The target was a bacterial DUF721 domain-containing protein.

Target sequence: MPKPTPMKPTPVHKAVEALLRDKKYQKGLRLALIEERWAEIVGEQIAKYAHVQGLEKGRLLIQCDHDVWRATLHHTKPELLGRIEQVVGKGIVKEIFLN

Starting nanobody (the binder, numbered sequentially along its chain): QVQLVETGGGLVQPGGSLRLSCTASGFTFSLSAMTWYRQAPGKQRELVAVIDSDGSDTNYTDSVRGRFTISRDNTKNMVYLQMNSLKPEDTAVYYCNVIFSNSWGQGTQVTVSS

All structures and binding effects described here were computed, and only experiments could confirm them.

The first candidate carried the replacement F100V in CDR3 of the starting design. The binder's F100 had rested against target residues V42, I46, L73, T76, E79, L80 and R83. This candidate was predicted to bind far more weakly, and the starting design remained the template, the best design so far. No reliable bound arrangement emerged for the variant. Valine is hydrophobic but short, and it probably could not fill the space that the phenyl ring had occupied among the target's helices.

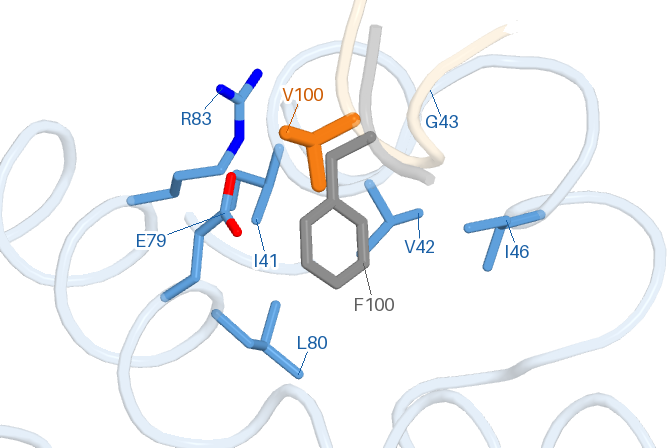
F100V laid onto the earlier design's pose, with the old side chain in gray, the new one in orange and target residues, including V42, I46, L80 and R83, in blue. These views use one predicted model apiece and draw its polar contacts as dashes; the description keeps to bonds found in a majority of the models.

I99N changed the neighboring CDR3 residue, an isoleucine that lay against I46, T72 and T76 of the target. The replacement was expected to hurt severely and was dropped. The variant could not be placed on the target with confidence. Asparagine is close to isoleucine in size, but its polar amide was presumably a poor partner for a surface of aliphatic carbon and threonine methyl groups.

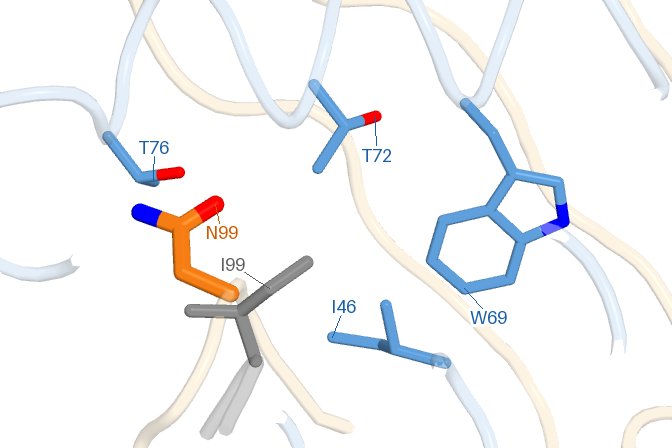
Close-up of I99N with target residues I46, W69, T72 and T76.

In S101T, the residue replaced was a CDR3 serine with no consistent contact with the target. Tighter binding was predicted, and this candidate became the template. T101 only grazed target residues V42 and G43, which was too little to explain the gain. A β-branched side chain might have steadied the loop next to F100, although the contacts did not establish this.

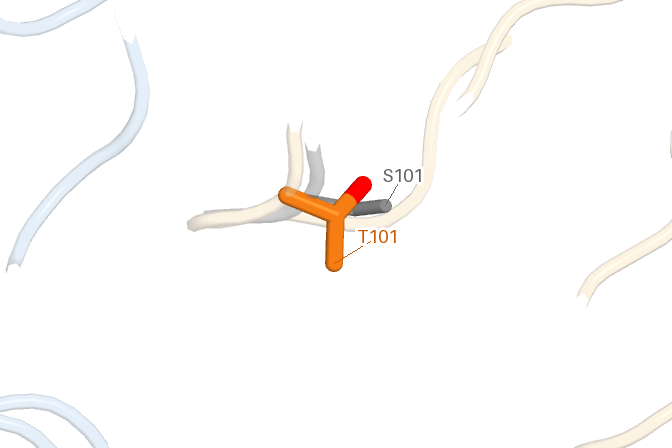
Close-up of S101T, with no target residue near enough to be drawn.

F100L, made on the template containing T101, put leucine in place of the ring that touched target residues V42, I46, L73, T76, E79, L80 and R83. The candidate was predicted to bind much more weakly and was not kept. Its position on the target was left uncertain. Leucine is larger than valine and similarly nonpolar, so the result suggested that hydrophobicity alone could not stand in for the reach and flat shape of phenylalanine.

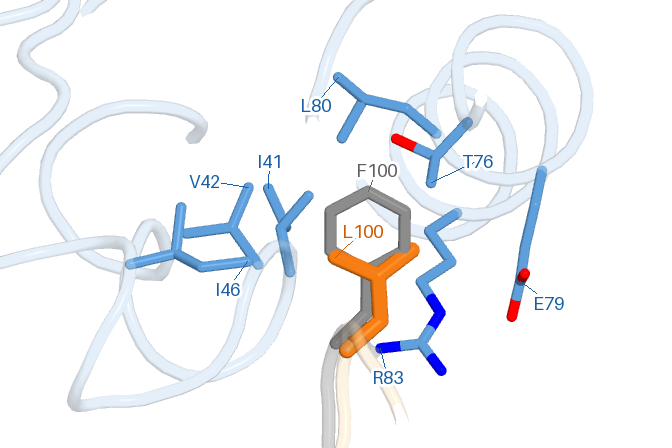
Close-up of F100L with target residues including V42, I46, T76 and L80.

Another candidate introduced A33H in CDR1, where alanine made only light contact with the target's T76 and E79. This replacement was expected to hurt, so the template kept its alanine. H33 leaned on T76 and formed a hydrogen bond to E79, but the binder's D57 lost its packing against target H75. The bulky imidazole may have gained its local contacts at the cost of the fit of nearby CDR2.

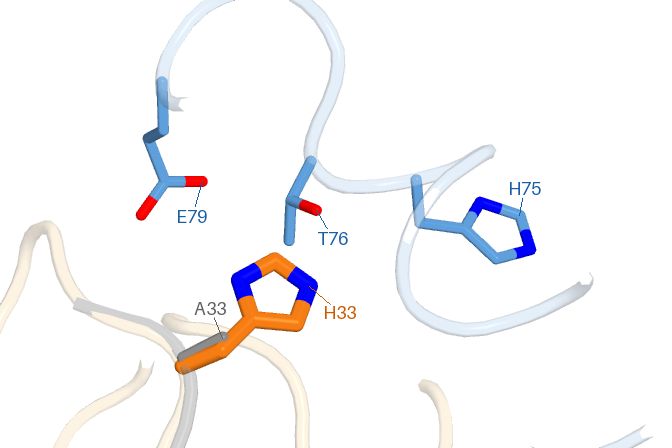
Close-up of A33H with target residues H75, T76 and E79.

I99N was then tested on the template containing T101, in which I99 touched target residues I46 and T76. Binding was predicted to be far weaker, and the isoleucine stayed. As before, no dependable model of the complex was obtained. The threonine two positions along had evidently not relieved the apparent need for a nonpolar side chain at position 99.

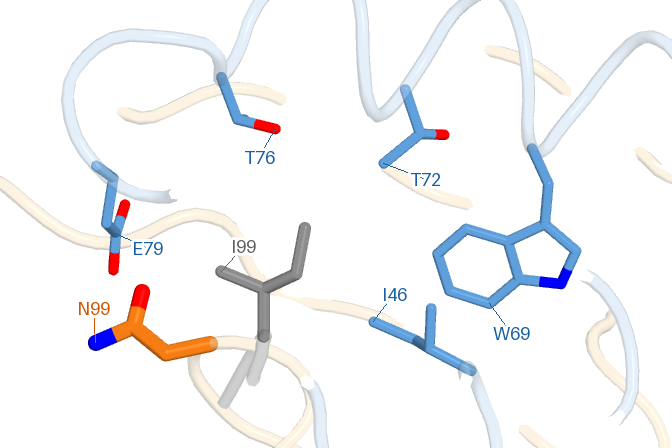
I99N laid onto the earlier design's pose, with target residues including I46, T72 and T76.

A33T returned to the CDR1 alanine that brushed T76 and E79 of the target. The candidate was predicted to bind more tightly and became the template, now carrying T33 and T101. The new threonine sat against T76 and formed hydrogen bonds to E79 through both its side chain and its backbone. Histidine had also reached these target residues, so a hydrogen bond to E79 was not sufficient in itself. Threonine probably suited the site because it offered a hydroxyl and a methyl group in a compact side chain that left its neighbors undisturbed.

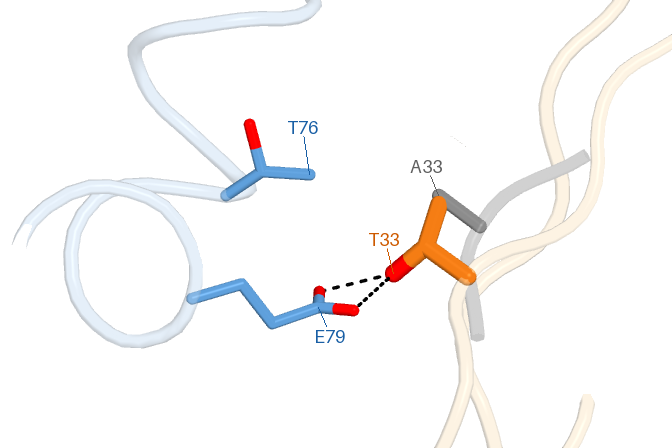
Close-up of A33T with target residues T76 and E79.

F100Y added a hydroxyl to the binder ring that lay among target residues V42, I46, L73, T76, E79, L80 and R83. Much weaker binding was predicted, and the template was unchanged. Y100 kept most of these contacts and gained a hydrogen bond to T76 and another, from its backbone, to R83, but it no longer touched L73. The binder's N102 also gained a hydrogen bond to the backbone of target A39 while losing its packing against E44. The hydroxyl may have kept the ring from seating properly in a largely nonpolar pocket, a cost that the added hydrogen bonds apparently did not repay.

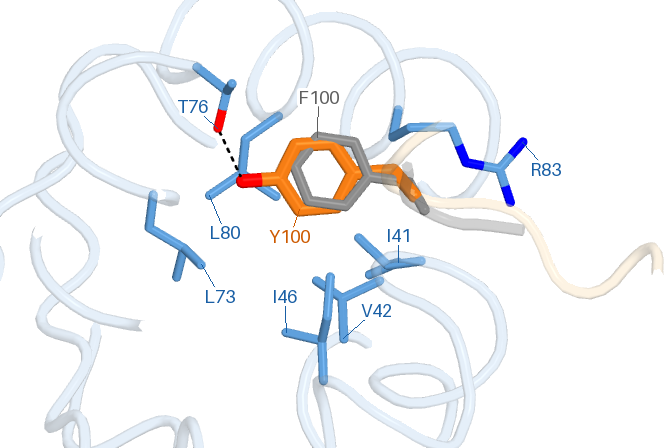
Close-up of F100Y with target residues including V42, L73, T76 and R83.

The replacement T101P altered the CDR3 threonine that skimmed the target's V42 and G43. It was expected to hurt considerably, and T101 was retained. No convincing bound structure was found. Since serine had been tolerated here without any steady contact, the likelier cause lay in the loop itself. Proline restricts the backbone and lacks an amide hydrogen, and either feature could have displaced the binder's F100 and N102 on each side.

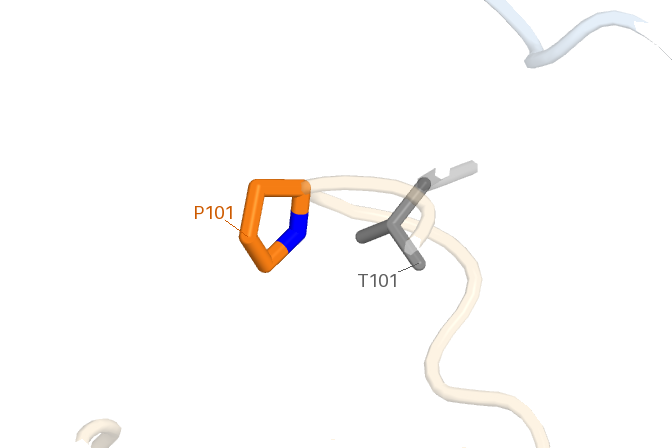
T101P laid onto the earlier design's pose, with no target residue near enough to be drawn.

N102S shortened a CDR3 asparagine that lay against target G43 and E44 and formed a hydrogen bond to the E44 backbone. This candidate was predicted to bind far more weakly and was set aside. S102 made no lasting contact with the target. Although serine can also form hydrogen bonds, it was probably too short to reach the main chain where the G43 turn leads into a helix.

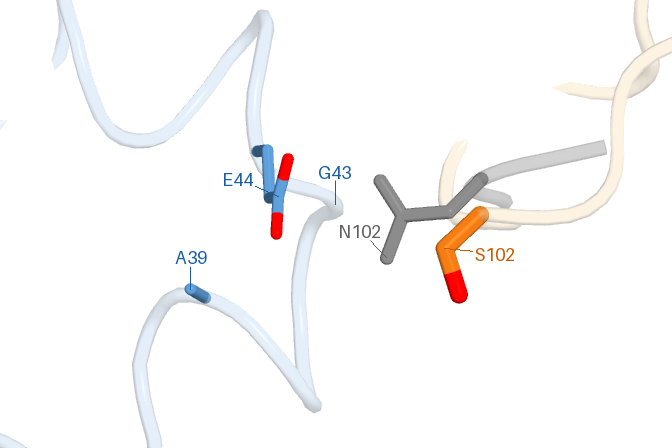
Close-up of N102S with target residues A39, G43 and E44.

In CDR2, D52Y replaced an aspartate that had no regular contact with the target. The replacement was expected to help, and it joined T33 and T101 in the template. Y52 lay against target residues T72, H75 and T76, which share one face of a helix. The broad ring likely covered surface that the short, charged aspartate could not use, extending the interface beside the binder's existing contacts at V50 and I99.

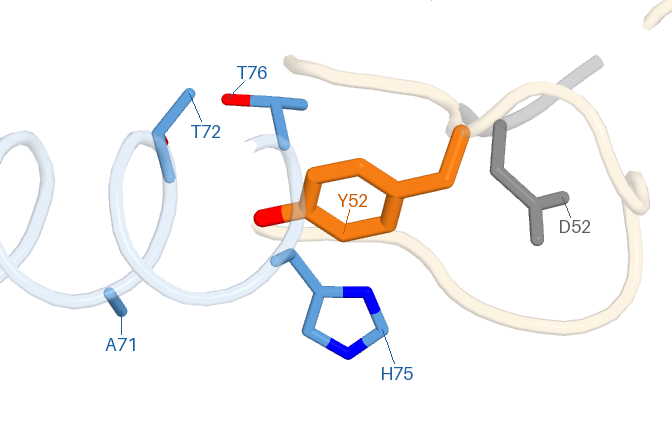
Close-up of D52Y with target residues A71, T72, H75 and T76.

F100W, made on this template, enlarged the aromatic side chain that contacted V42, I46, L73, T76, E79, L80 and R83 on the target. The prediction was for much weaker binding, so phenylalanine remained. W100 touched the same target residues, and the binder's N102 gained a hydrogen bond to the backbone of target A39, but the binder's I99 lost contact with T76. These shifts did not fully account for so large a penalty. The indole may have been too big to enter the pocket without rearranging the loop around it.

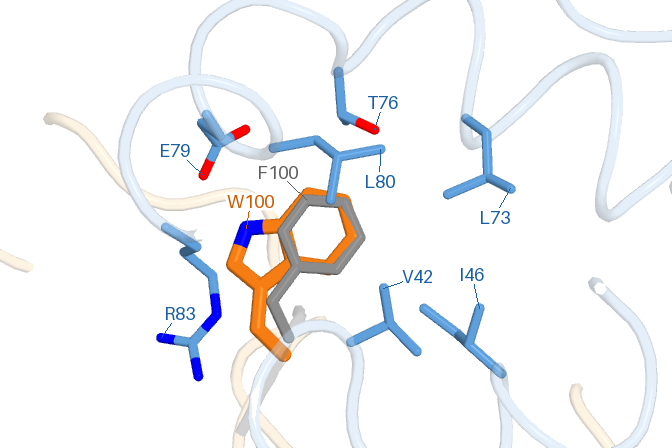
Close-up of F100W with target residues including V42, I46, L73, T76 and L80.

With F100R, arginine took the place of the same phenylalanine, whose target neighbors included the nonpolar V42, I46, L73 and L80 and the charged E79 and R83. This was expected to hurt greatly, and the candidate was discarded. The complex could not be modelled with any assurance. Arginine might in principle have paired with E79, but it would probably have placed a positive charge in hydrophobic surroundings and close to R83, while giving up the fit of the ring.

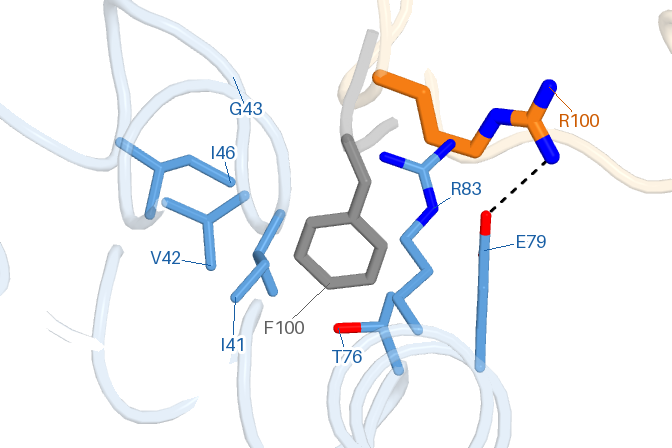
Close-up of F100R with target residues including V42, I46, E79 and R83.

I99G removed the binder side chain that rested on target I46 and T76. The candidate was predicted to bind far more weakly, leaving the template as it was. It yielded no trustworthy binding arrangement. Glycine would have left a gap and made CDR3 more flexible. Taken with the asparagine results, this suggested that position 99 needed both bulk and nonpolar character.

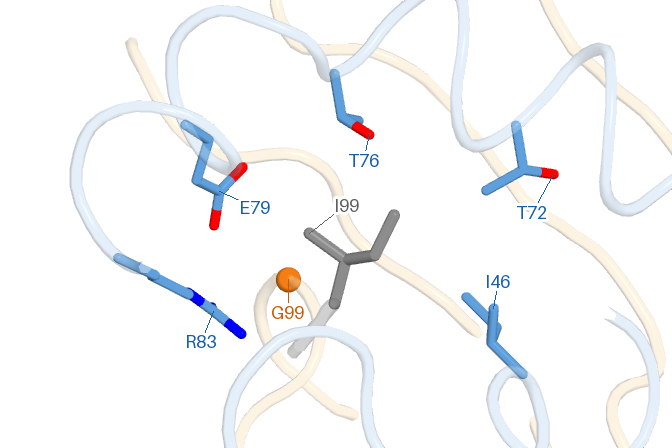
Close-up of I99G with target residues including I46, T72 and T76.

The next candidate, L31F, changed a CDR1 leucine that was only in marginal contact with the target's E79. Predicted binding was essentially unchanged, and the template kept L31. F31 likewise did no more than brush E79. The position seemed to lie at the edge of the interface, where a larger hydrophobic group found nothing further to cover.

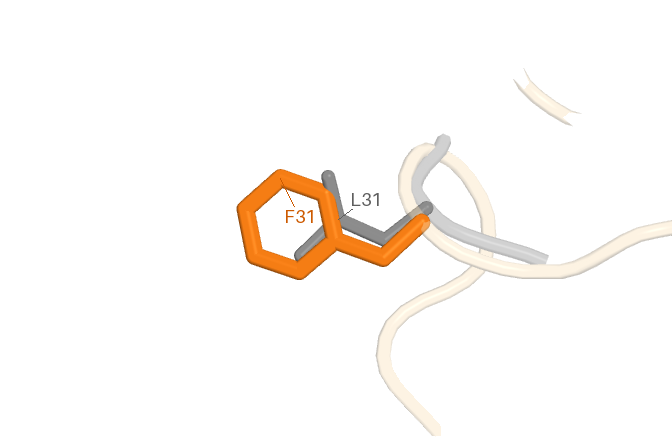
Close-up of L31F, with no target residue near enough to be drawn.

N59K replaced a CDR2 asparagine that lightly touched target V68 and A71. A large loss of binding strength was predicted, and the replacement was not carried forward. K59 kept only a faint contact with A71, and the binder's D57 no longer packed against target H75. The long, charged lysine may have drawn D57 away or otherwise disturbed CDR2, although such modest changes explained the size of the effect only in part. A33H had been accompanied by loss of the same D57 contact.

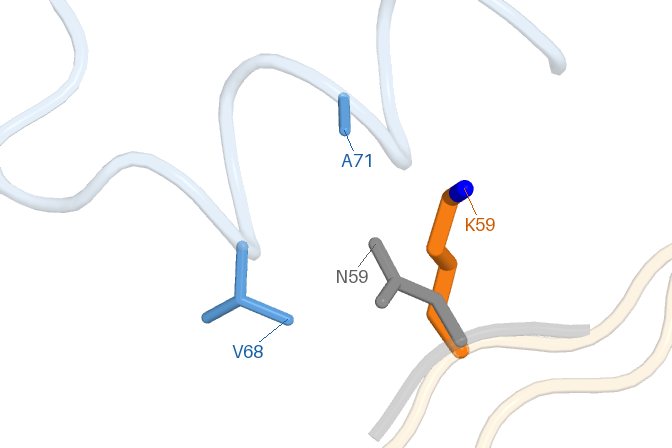
Close-up of N59K with target residues V68 and A71.

D57N removed the charge from the CDR2 aspartate that lay against the target's H75 and formed a hydrogen bond with it. This was expected neither to help nor to hurt appreciably, and D57 stayed in the template. N57 preserved both the packing and the hydrogen bond. The interaction therefore appeared to depend more on the shape and polarity of the side chain than on a negative charge.

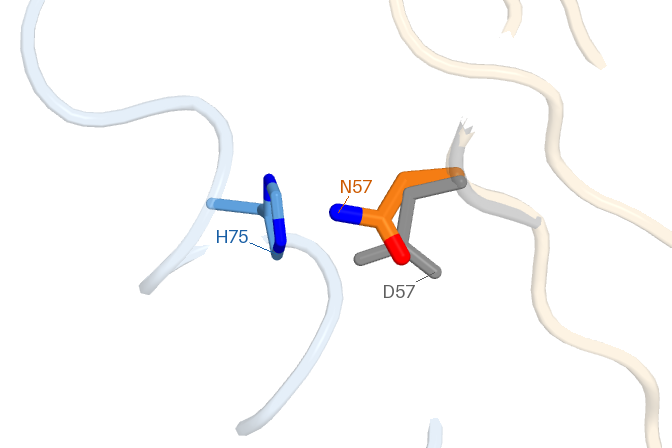
Close-up of D57N with target residue H75.

F100M substituted a flexible, nonpolar chain for the ring that met target residues V42, I46, L73, T76, E79, L80 and R83. This candidate was predicted to bind much more weakly and was not adopted. M100 still reached V42, E79, L80 and R83 but lost I46, L73 and T76. Its narrow side chain probably left part of the pocket empty. Every replacement at this position was consistent with a site closely matched to the size, shape and nonpolar surface of a phenyl ring.

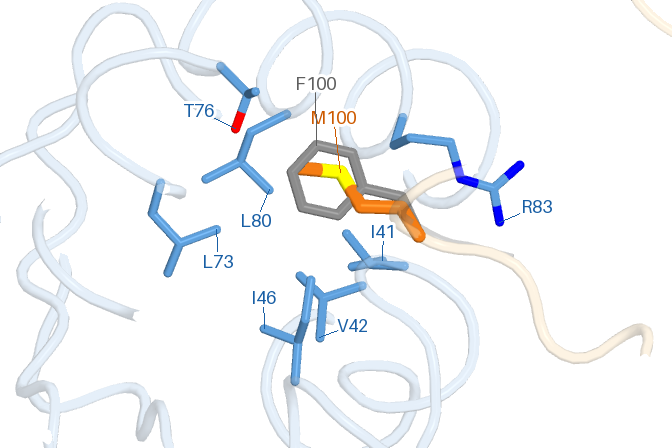
Close-up of F100M with target residues including V42, I46, L73, T76 and L80.

The best design overall combined A33T, D52Y and S101T. It was predicted to bind far more tightly than the starting nanobody, and its interface was modelled with confidence.

Final sequence: QVQLVETGGGLVQPGGSLRLSCTASGFTFSLSTMTWYRQAPGKQRELVAVIYSDGSDTNYTDSVRGRFTISRDNTKNMVYLQMNSLKPEDTAVYYCNVIFTNSWGQGTQVTVSS

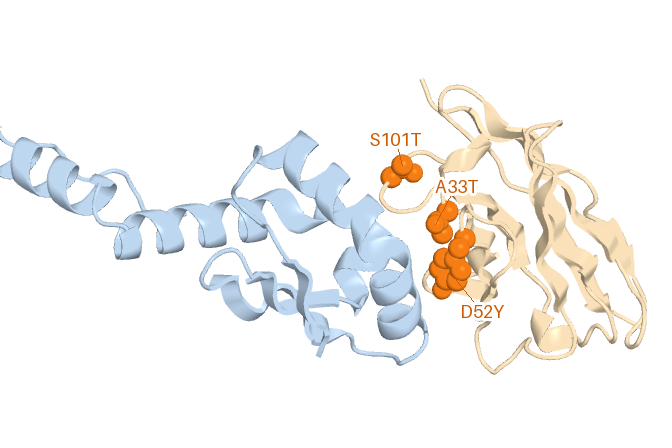
The whole final complex, with the target in pale blue, the binder in pale orange and the side chains that differ from the start as orange spheres.

For this target, the predictions favored a binder anchored by CDR3. Phenylalanine at position 100 occupied the pocket formed by target V42, I46, L73, T76, E79, L80 and R83. It was flanked by a bulky, nonpolar isoleucine at 99, against target I46 and T76, and by an asparagine at 102 long enough to bond to the target's E44 backbone. Threonine was preferred between them at 101, despite little direct contact.

Around this core, the predictions favored a small hydrogen-bonding threonine at binder position 33, facing target T76 and E79, and a tyrosine at 52, covering target T72, H75 and T76. Either aspartate or asparagine served at 57 to meet target H75, and leucine and phenylalanine were interchangeable at the peripheral position 31. The binder's framework residues Y37, R45, L47 and W104, together with V50 in CDR2, covered target Q45, V68, W69 and T72, but were never varied. The changes to avoid, on these predictions, were any of the tested alternatives to F100, even aromatic ones, along with asparagine or glycine at 99, proline at 101, serine at 102, histidine at 33 and lysine at 59.